# Nanobody side chains at the surface of ribonuclease VapC12

A single loop threonine stands out on the actinomycete ribonuclease VapC12, where three CDR3 side chains of the starting nanobody converge on it. The structures here are computed, and every effect on binding is a prediction drawn from them, not a measurement.

Target sequence: MIVLDASAAVELMLTTPAGAAVARRLRGETVHAPAHFDVEVIGAIRQAVVRQLISDHEGLVVVVNFLSLPVRRWPLKPFTQRAYQLRSTHTVADGAYVALAEGLGVPLITCDGRLAQSHGHNAEIELVA

Starting nanobody, numbered sequentially along the chain: QVQLVESGGGSVQAGGSLRLSCAASGRTSSIYAMAWFRQAPGKERENVAVIIISDGRAYYAESVKGRFTISRDNAKNTVYLQMNSLKPEDTAVYYCAALELPILRLSNENFYDYWGQGTQVTVSS

Modelled complex:
Amino acid sequence: MIVLDASAAVELMLTTPAGAAVARRLRGETVHAPAHFDVEVIGAIRQAVVRQLISDHEGLVVVVNFLSLPVRRWPLKPFTQRAYQLRSTHTVADGAYVALAEGLGVPLITCDGRLAQSHGHNAEIELVA
Amino acid sequence: QVQLVESGGGSVQAGGSLRLSCAASGRTSSIYAMAWFRQAPGKERENVAVIIISDGRAYYAESVKGRFTISRDNAKNTVYLQMNSLKPEDTAVYYCAALELPILRLSNENFYDYWGQGTQVTVSS
């Protein structure tokens, strides 16, 4: 059981070299994310098209394929207070991932080195590169 | 856990045909796509064809388009590669592979979770 953040999901979905490491790390795991995960991933896919990392057509395909990724989504409300408590070192969006990982007692899988080096919380954050 | 077993390899003269089979067993309901890869001596392994298990959409490497056809029999958990108009450059070990995740670039071997042992295809002039 793991929590997956948007950075790792995007690397996976776009089949980058880091995405291959994410795929190996997810093998045999149940995957969890807070509800804003979907907006963050779709936003990152849009940005990948804007940056010409993928074509317009590829962006449409990736969005559809992302709907098939087996992830359990969690409502944000139970994690809002904890995410706010983490505000001095984390964005509220990142704080919700950390709060979910703390609440489930499972690792948070990320490709964001800044999040992986963060302190002031009880989550195990695992950088995958 | 999925196991893949290839069969149908062999020797054939140029212009001939072969049909490869890949039988999947175990937790086959988790499979999103199945693919054929091939590796010629001294070369890197390359994607030949991919099929999406749920709907049968198929994708081909440019070098085999119009000559090779990938198909599925979901009742038998088996995927086939019909190889027509074979050329000496098609000589390789052919590997079946299975993918669980619905990724963008289905030809990237690094994302495939399960692999068969391979079957030799030899095309003589």
């Amino acid at each position: 059981m793991i929590v997956l953040d948007a950075s790792a999901a995007v690397e996976l979905m776009l089949t980058t070299p880091a995405g291959a490491a994410v795929a190996r790390r997810l093998r045999g795991e149940t995957v969890h994310a807070p509800a804003h995960f979907d907006v963050e991933v779709i936003g990152a896919i849009r940005q990948a098209v804007v940056r010409q990392l993928i074509s317009d057509h590829e962006g449409l395909v990736v969005v559809v394929n992302f709907l098939s990724l087996p992830v359990r989504r969690w409502p944000l409300k139970p994690f809002t207070q904890r995410a706010y408590q983490l505000r001095s070192t984390h964005t509220v969006a990142d704080g919700a991932y950390v709060a979910l990982a703390e609440g489930l007692g499972v690792p948070l899988i990320t490709c964001d080195g800044r999040l992986a080096q963060s302190h002031g919380h009880n989550a195990e954050i695992e950088l995958v590169a | 856990q999925v196991q893949l077993v290839e069969s149908g390899g062999g020797s054939v003269q140029a212009g001939g045909s072969l049909r490869l089979s890949c039988a999947a067993s175990g937790r086959t309901s988790s499979i999103y796509a199945m693919a054929w890869f091939r590796q010629a001596p001294g070369k890197e392994r390359e994607n030949v064809a991919v099929i999406i298990i749920s709907d049968g959409r198929a994708y081909y490497a440019e070098s085999v388009k119009g000559r090779f056809t990938i198909s599925r029999d979901n009742a038998k958990n088996t995927v086939y590669l019909q190889m027509n108009s074979l050329k000496p450059e098609d000589t390789a070990v052919y590997y079946c592979a299975a993918l669980e995740l619905p990724i963008l670039r289905l030809s990237n071997e690094n994302f495939y979770d399960y692999w068969g042992q391979g079957t030799q295809v030899t095309v003589s002039s």

That threonine is target T15, met by binder I103, R105 and F111. The binder's L104 forms a backbone-to-backbone hydrogen bond with target M13, and its D113 forms a salt bridge with target R27. Each variant carries one binder substitution and is compared with the current lead, initially the starting nanobody.

## The rim and the surface around target T15

Y32->N alters a CDR1 tyrosine that only grazes target N65. The substitution is expected to hurt, and the complex cannot be modelled reliably. So faint a contact does not explain the loss, although the larger tyrosine may help support the binder's own loops.

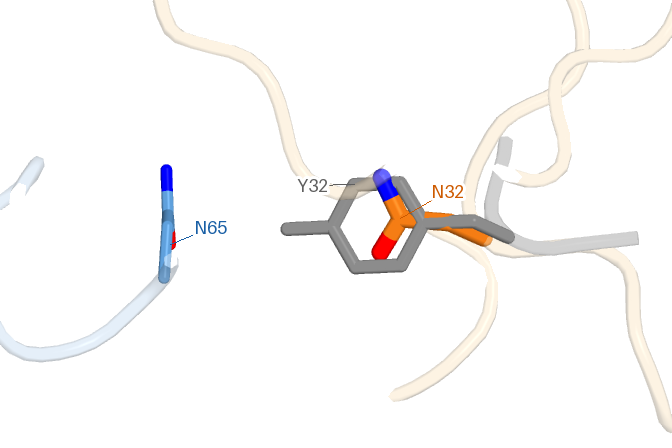
Y32->N beside target N65, with the old side chain gray, the new one orange and target residues blue. Dashes in these pictures mark polar contacts in a single prediction; the description keeps to bonds found in a majority of the models.

In CDR3, N108->I replaces an asparagine that brushes target T15. The variant is a much poorer predicted binder, with no dependable placement on the target. Isoleucine is branched and has no side-chain hydrogen-bonding groups, so it might disturb the loop's shape; the target contacts alone offer little explanation.

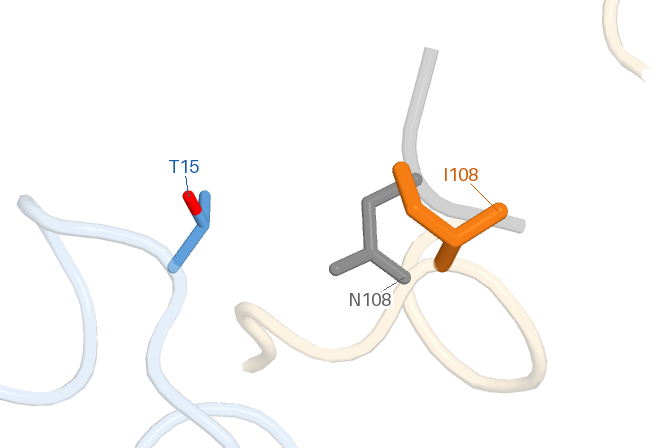
N108->I near target T15, with the variant laid onto the earlier design's pose.

F111->V changes the CDR3 ring that lies across target L12, T15, G19, A20 and A23. The modelled interaction gets much weaker, and the binding pose becomes uncertain. Glycine and alanines leave an open surface that suits a broad, flat side chain, and valine is probably too small to cover it.

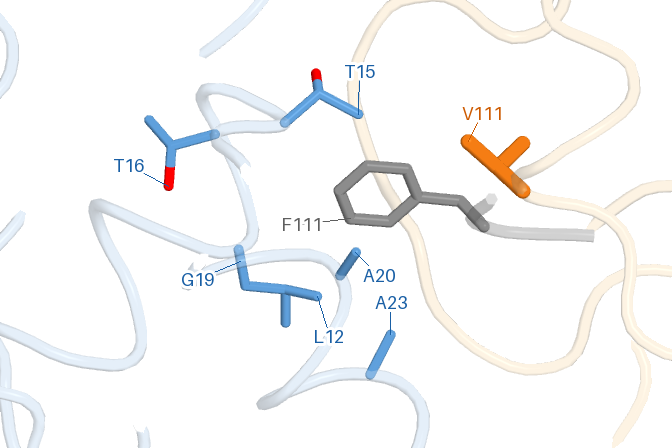
F111->V with target L12, T15, T16, G19, A20 and A23.

Y32->R puts a long, positively charged side chain in place of the tyrosine at the fringe of target N65. Predicted binding is essentially unchanged. The arginine hydrogen-bonds to N65, while binder L101 loses contact with target L12. These changes may offset each other, and the tyrosine stays.

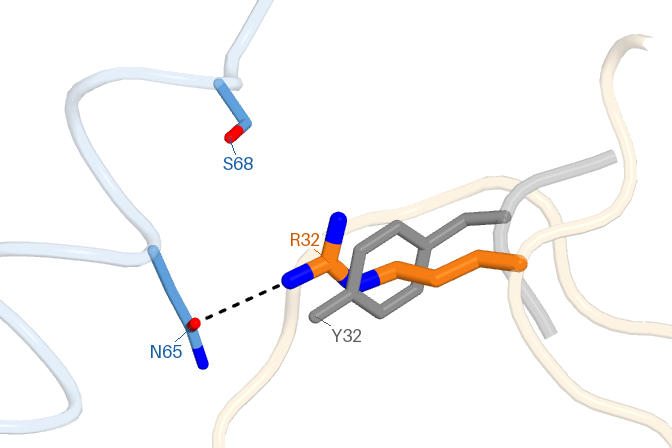
Y32->R beside target N65 and S68.

F111->M exchanges the ring covering target L12, T15 and the G19–A20–A23 patch for a flexible chain. This is expected to hurt severely, and no trustworthy pose emerges. Methionine is hydrophobic and fairly long, which suggests that those properties cannot substitute for a rigid aromatic face.

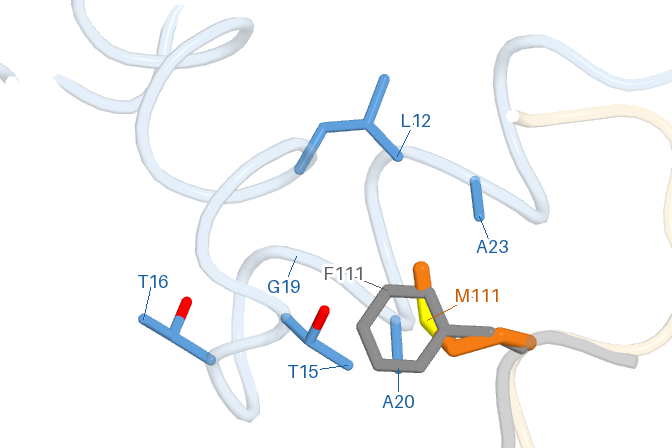
F111->M with target L12, T15, G19, A20 and A23.

F111->L offers the same five target residues a compact, branched side chain. The result is a far poorer predicted binder whose position on the target is unresolved. Leucine presumably lacks the width and flatness needed to lie along the helix.

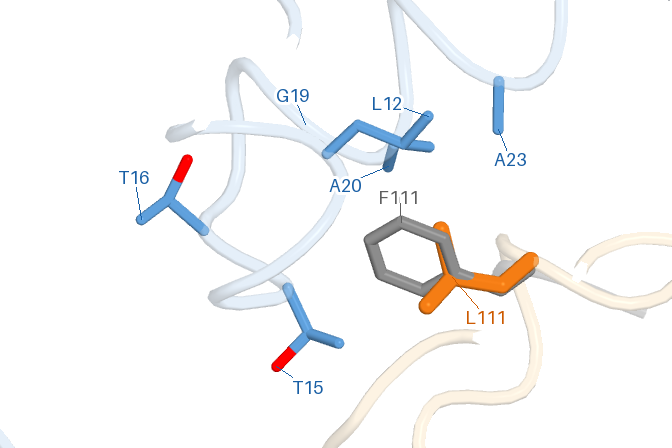
F111->L with target L12, T15, G19, A20 and A23.

F111->Y keeps the ring that meets this patch and adds a hydroxyl. The modelled interaction gets weaker, though by less than with the aliphatic replacements, and the pose is again unreliable. The ring seems to preserve part of the fit, while the hydroxyl may be costly to accommodate on a mostly nonpolar surface.

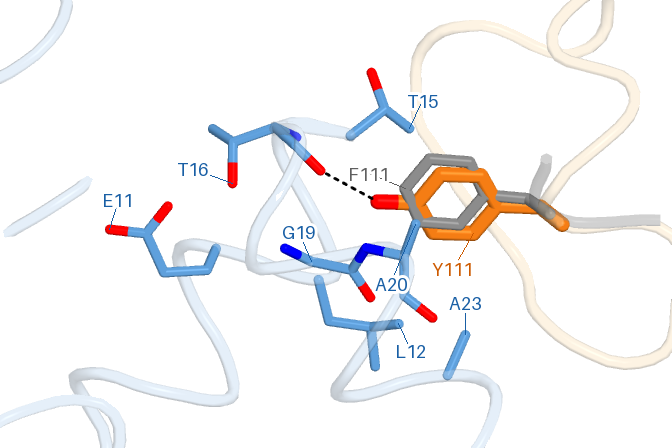
F111->Y with target E11, L12, T15, T16, G19, A20 and A23.

## CDR3 near target R27 and L12

Y112->Q removes a CDR3 aromatic that makes only glancing contact with target R27. A large loss of binding is predicted, and the model cannot settle on a docked arrangement. The contact is too slight to account for this. The tyrosine may instead brace the base of CDR3, between the interface residues F111 and D113.

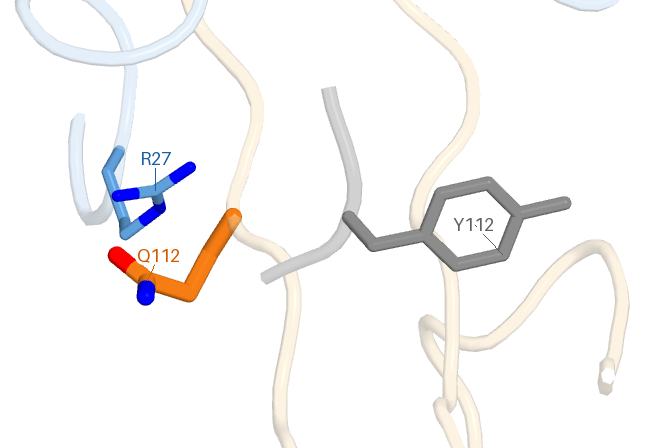
Y112->Q near target R27, with the variant laid onto the earlier design's pose.

L101->M changes a CDR3 leucine resting against target L12 and A23. The variant is neither a better nor a poorer predicted binder. Methionine keeps L12 and reaches L26 but gives up A23, apparently trading one hydrophobic contact for another with little change in bulk. The leucine is retained.

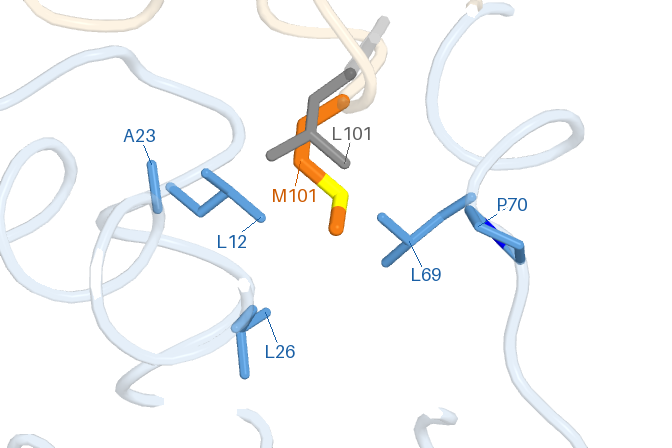
L101->M among target L12, A23, L26, L69 and P70.

## The helix bearing target E58 and N65

R105->N replaces the CDR3 arginine that leans on target T15 and forms a salt bridge with target E58. It is expected to hurt, and leaves the pose in doubt. Asparagine can form hydrogen bonds, but is probably too short to cover T15 and reach E58 together.

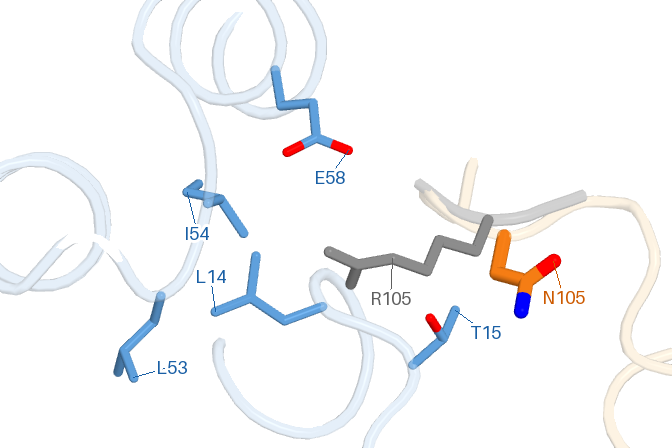
R105->N with target L14, T15, L53, I54 and E58.

Y32->H places a smaller ring where the CDR1 tyrosine skims target N65. The modelled interaction holds about level, so the current lead stands. Histidine makes no persistent target contact. In CDR3, the backbone hydrogen bond to N65 shifts from binder I103 to P102, and L104 loses target V61. Position 32 therefore seems not to need a direct contact, and its tolerance of histidine and arginine, unlike asparagine, may reflect their greater size.

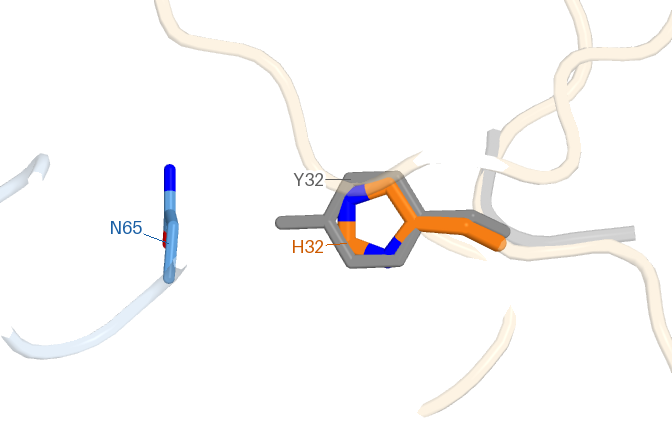
Y32->H beside target N65.

R105->E reverses the charge of the side chain that touches target T15 and pairs with E58. The modelled interaction gets far weaker, with no credible pose. Repulsion between the new glutamate and E58, added to the loss of reach, would explain why this fares worse than neutral asparagine.

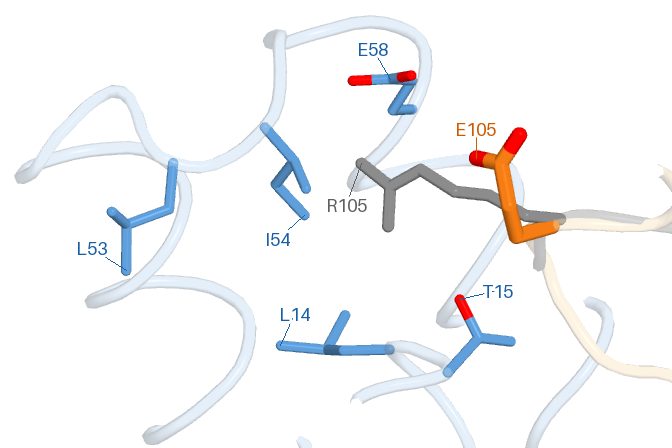
R105->E with target L14, T15, L53, I54 and E58.

R105->Y substitutes a neutral aromatic for the same arginine, with its T15 contact and E58 salt bridge. The variant is a better predicted binder and becomes the current lead. Y105 lies against both target residues, hydrogen-bonds to E58 and makes a backbone hydrogen bond to T15. Elsewhere in the binder, L104 gains a backbone hydrogen bond to T15, N108 closes onto T15, and Y32 hydrogen-bonds to target N65. Positive charge is thus dispensable in the model. What seems to matter is a large side chain that can donate a hydrogen bond to E58, and the rigid ring may also seat the loop more closely.

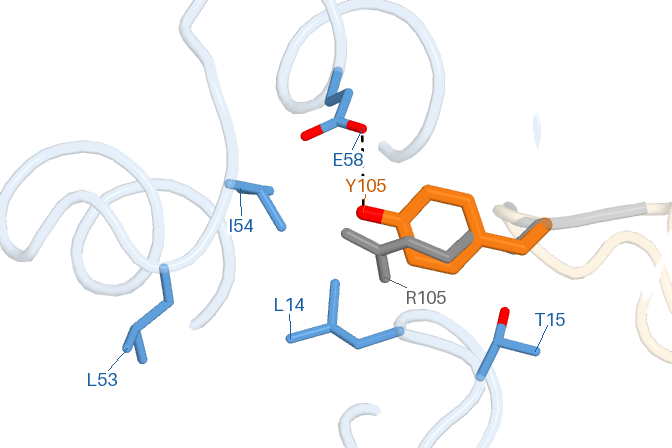
R105->Y with target L14, T15, L53, I54 and E58.

## The nonpolar surface around target L12, A23 and L69

With Y105 in place, F111->M again exchanges the ring over target L12, T15, G19, A20 and A23 for a flexible chain. It is expected to hurt greatly, and the complex has no well-defined arrangement. The added hydrogen bonds around T15 apparently cannot make up for the missing ring.

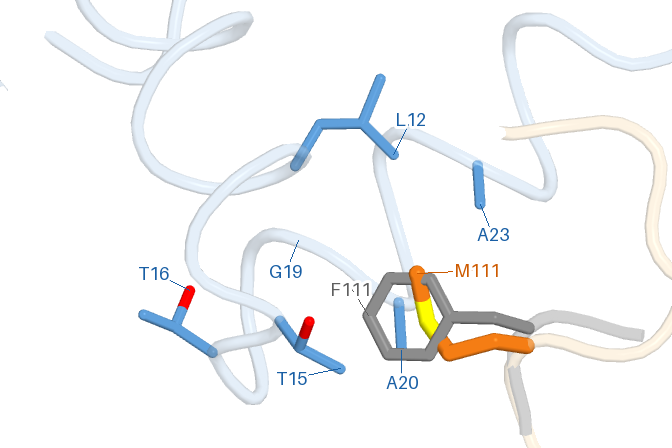
F111->M in the Y105 background, with target L12, T15, G19, A20 and A23.

L101->W introduces a two-ring side chain where leucine contacts target L12 and A23. The modelled interaction gets much stronger, and this variant, carrying both W101 and Y105, takes over as the current lead. Tryptophan keeps both contacts and adds target L26, V31, L69 and P70. It appears to fill a broad hydrophobic hollow that leucine and methionine occupy only in part.

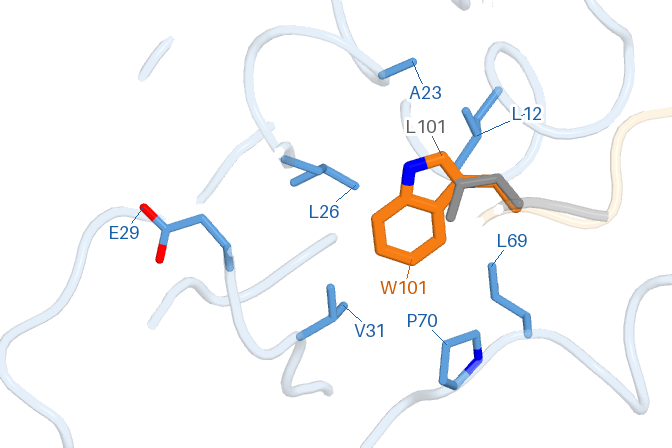
L101->W among target L12, A23, L26, E29, V31, L69 and P70.

Next to it, P102->Y replaces a proline nestled against target N65, S68 and L69. The variant is a markedly poorer predicted binder and cannot be placed with confidence. Proline restricts the backbone and may help position binder W101 and L104. Tyrosine removes that restraint and could also crowd the target helix.

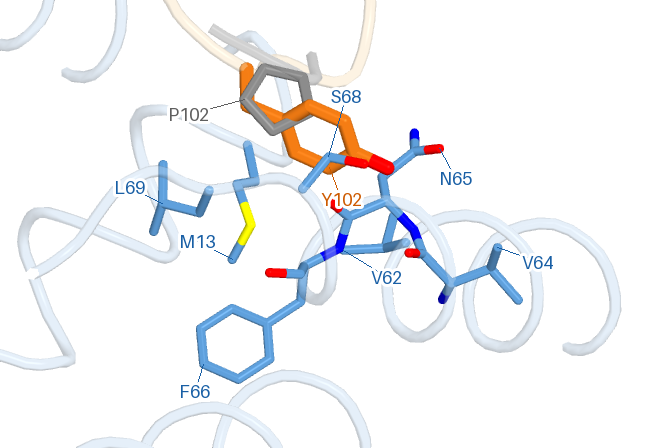
P102->Y laid onto the earlier design's pose, with target M13, V62, V64, N65, F66, S68 and L69.

F111->L is now made in the lead containing W101, where the phenylalanine touches target L12, T15, G19 and A20 but no longer A23. Once more the modelled interaction gets much weaker and the pose is uncertain. Filling the neighbouring hollow does not seem to relieve the need for an aromatic face here.

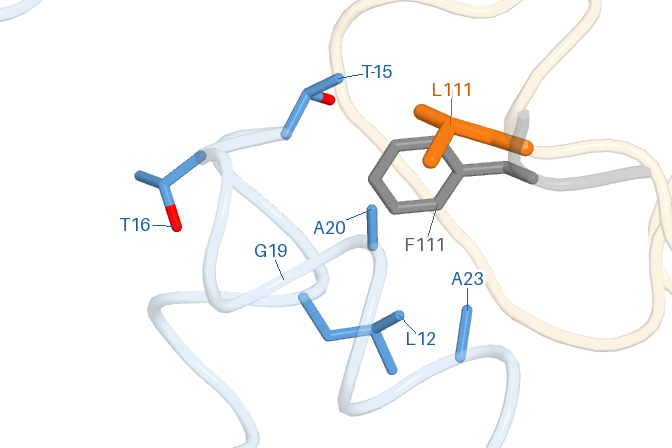
F111->L in the W101 and Y105 background, with target L12, T15, G19, A20 and A23.

F111->Y adds a hydroxyl to the ring touching those four target residues in the same lead. The substitution is expected to hurt, so phenylalanine stays. This time the contacts are defined: tyrosine keeps all four, adds A23, and hydrogen-bonds to the backbone of target T16 and A20. The extra contacts do not explain the decline. The cost of stripping water from the hydroxyl, or a small displacement of the ring, may outweigh them.

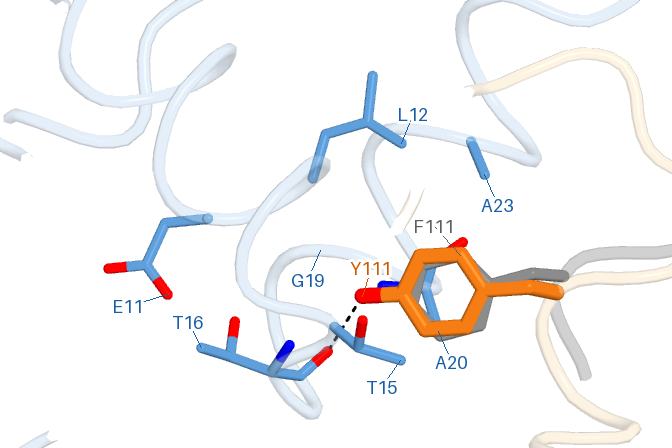
F111->Y in the W101 and Y105 background, with target E11, L12, T15, T16, G19, A20 and A23.

## The assembled interface

The best design overall carries R105->Y and L101->W. It is a far better predicted binder than the starting nanobody, and its interface is modelled with confidence.

Final sequence: QVQLVESGGGSVQAGGSLRLSCAASGRTSSIYAMAWFRQAPGKERENVAVIIISDGRAYYAESVKGRFTISRDNAKNTVYLQMNSLKPEDTAVYYCAALEWPILYLSNENFYDYWGQGTQVTVSS

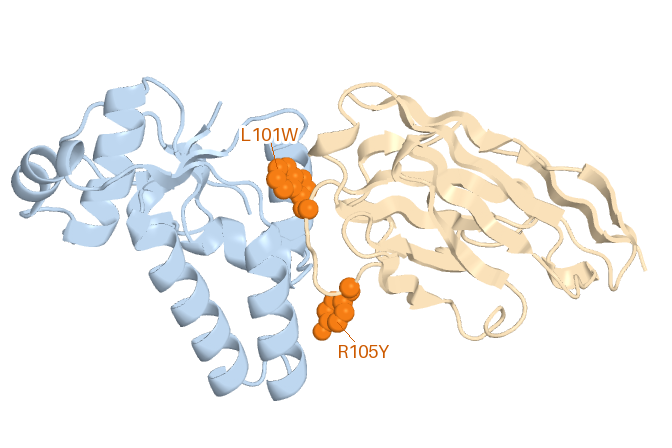
The whole final complex, with the target pale blue, the binder pale orange and the side chains that differ from the start as orange spheres.

The predictions favor a CDR3 that presents three aromatic side chains, each suited to its own patch. Binder position 101 does best with tryptophan, filling the hollow lined by target L12, A23, L26, V31, L69 and P70. Position 105 does best with tyrosine, covering target T15 and hydrogen-bonding to E58. Position 111 prefers phenylalanine, lying over target L12, T15, G19 and A20.

Among them, binder P102 fits against target N65, S68 and L69, and I103 meets L12 and T15. Binder L104 makes backbone hydrogen bonds with target M13 and T15 while contacting L14, E58, V61 and V62, and D113 rests against target R27. The roles of I103, L104 and D113 are inferred from contacts alone, since none was varied.

The models disfavor aliphatic side chains or an added hydroxyl at binder position 111, a short or acidic residue at 105, and tyrosine in place of P102. They also favor keeping N108 and Y112, whose replacement is costly despite their slight starting contacts. Position 32 accepts arginine or histidine without predicted gain, but asparagine is best avoided there.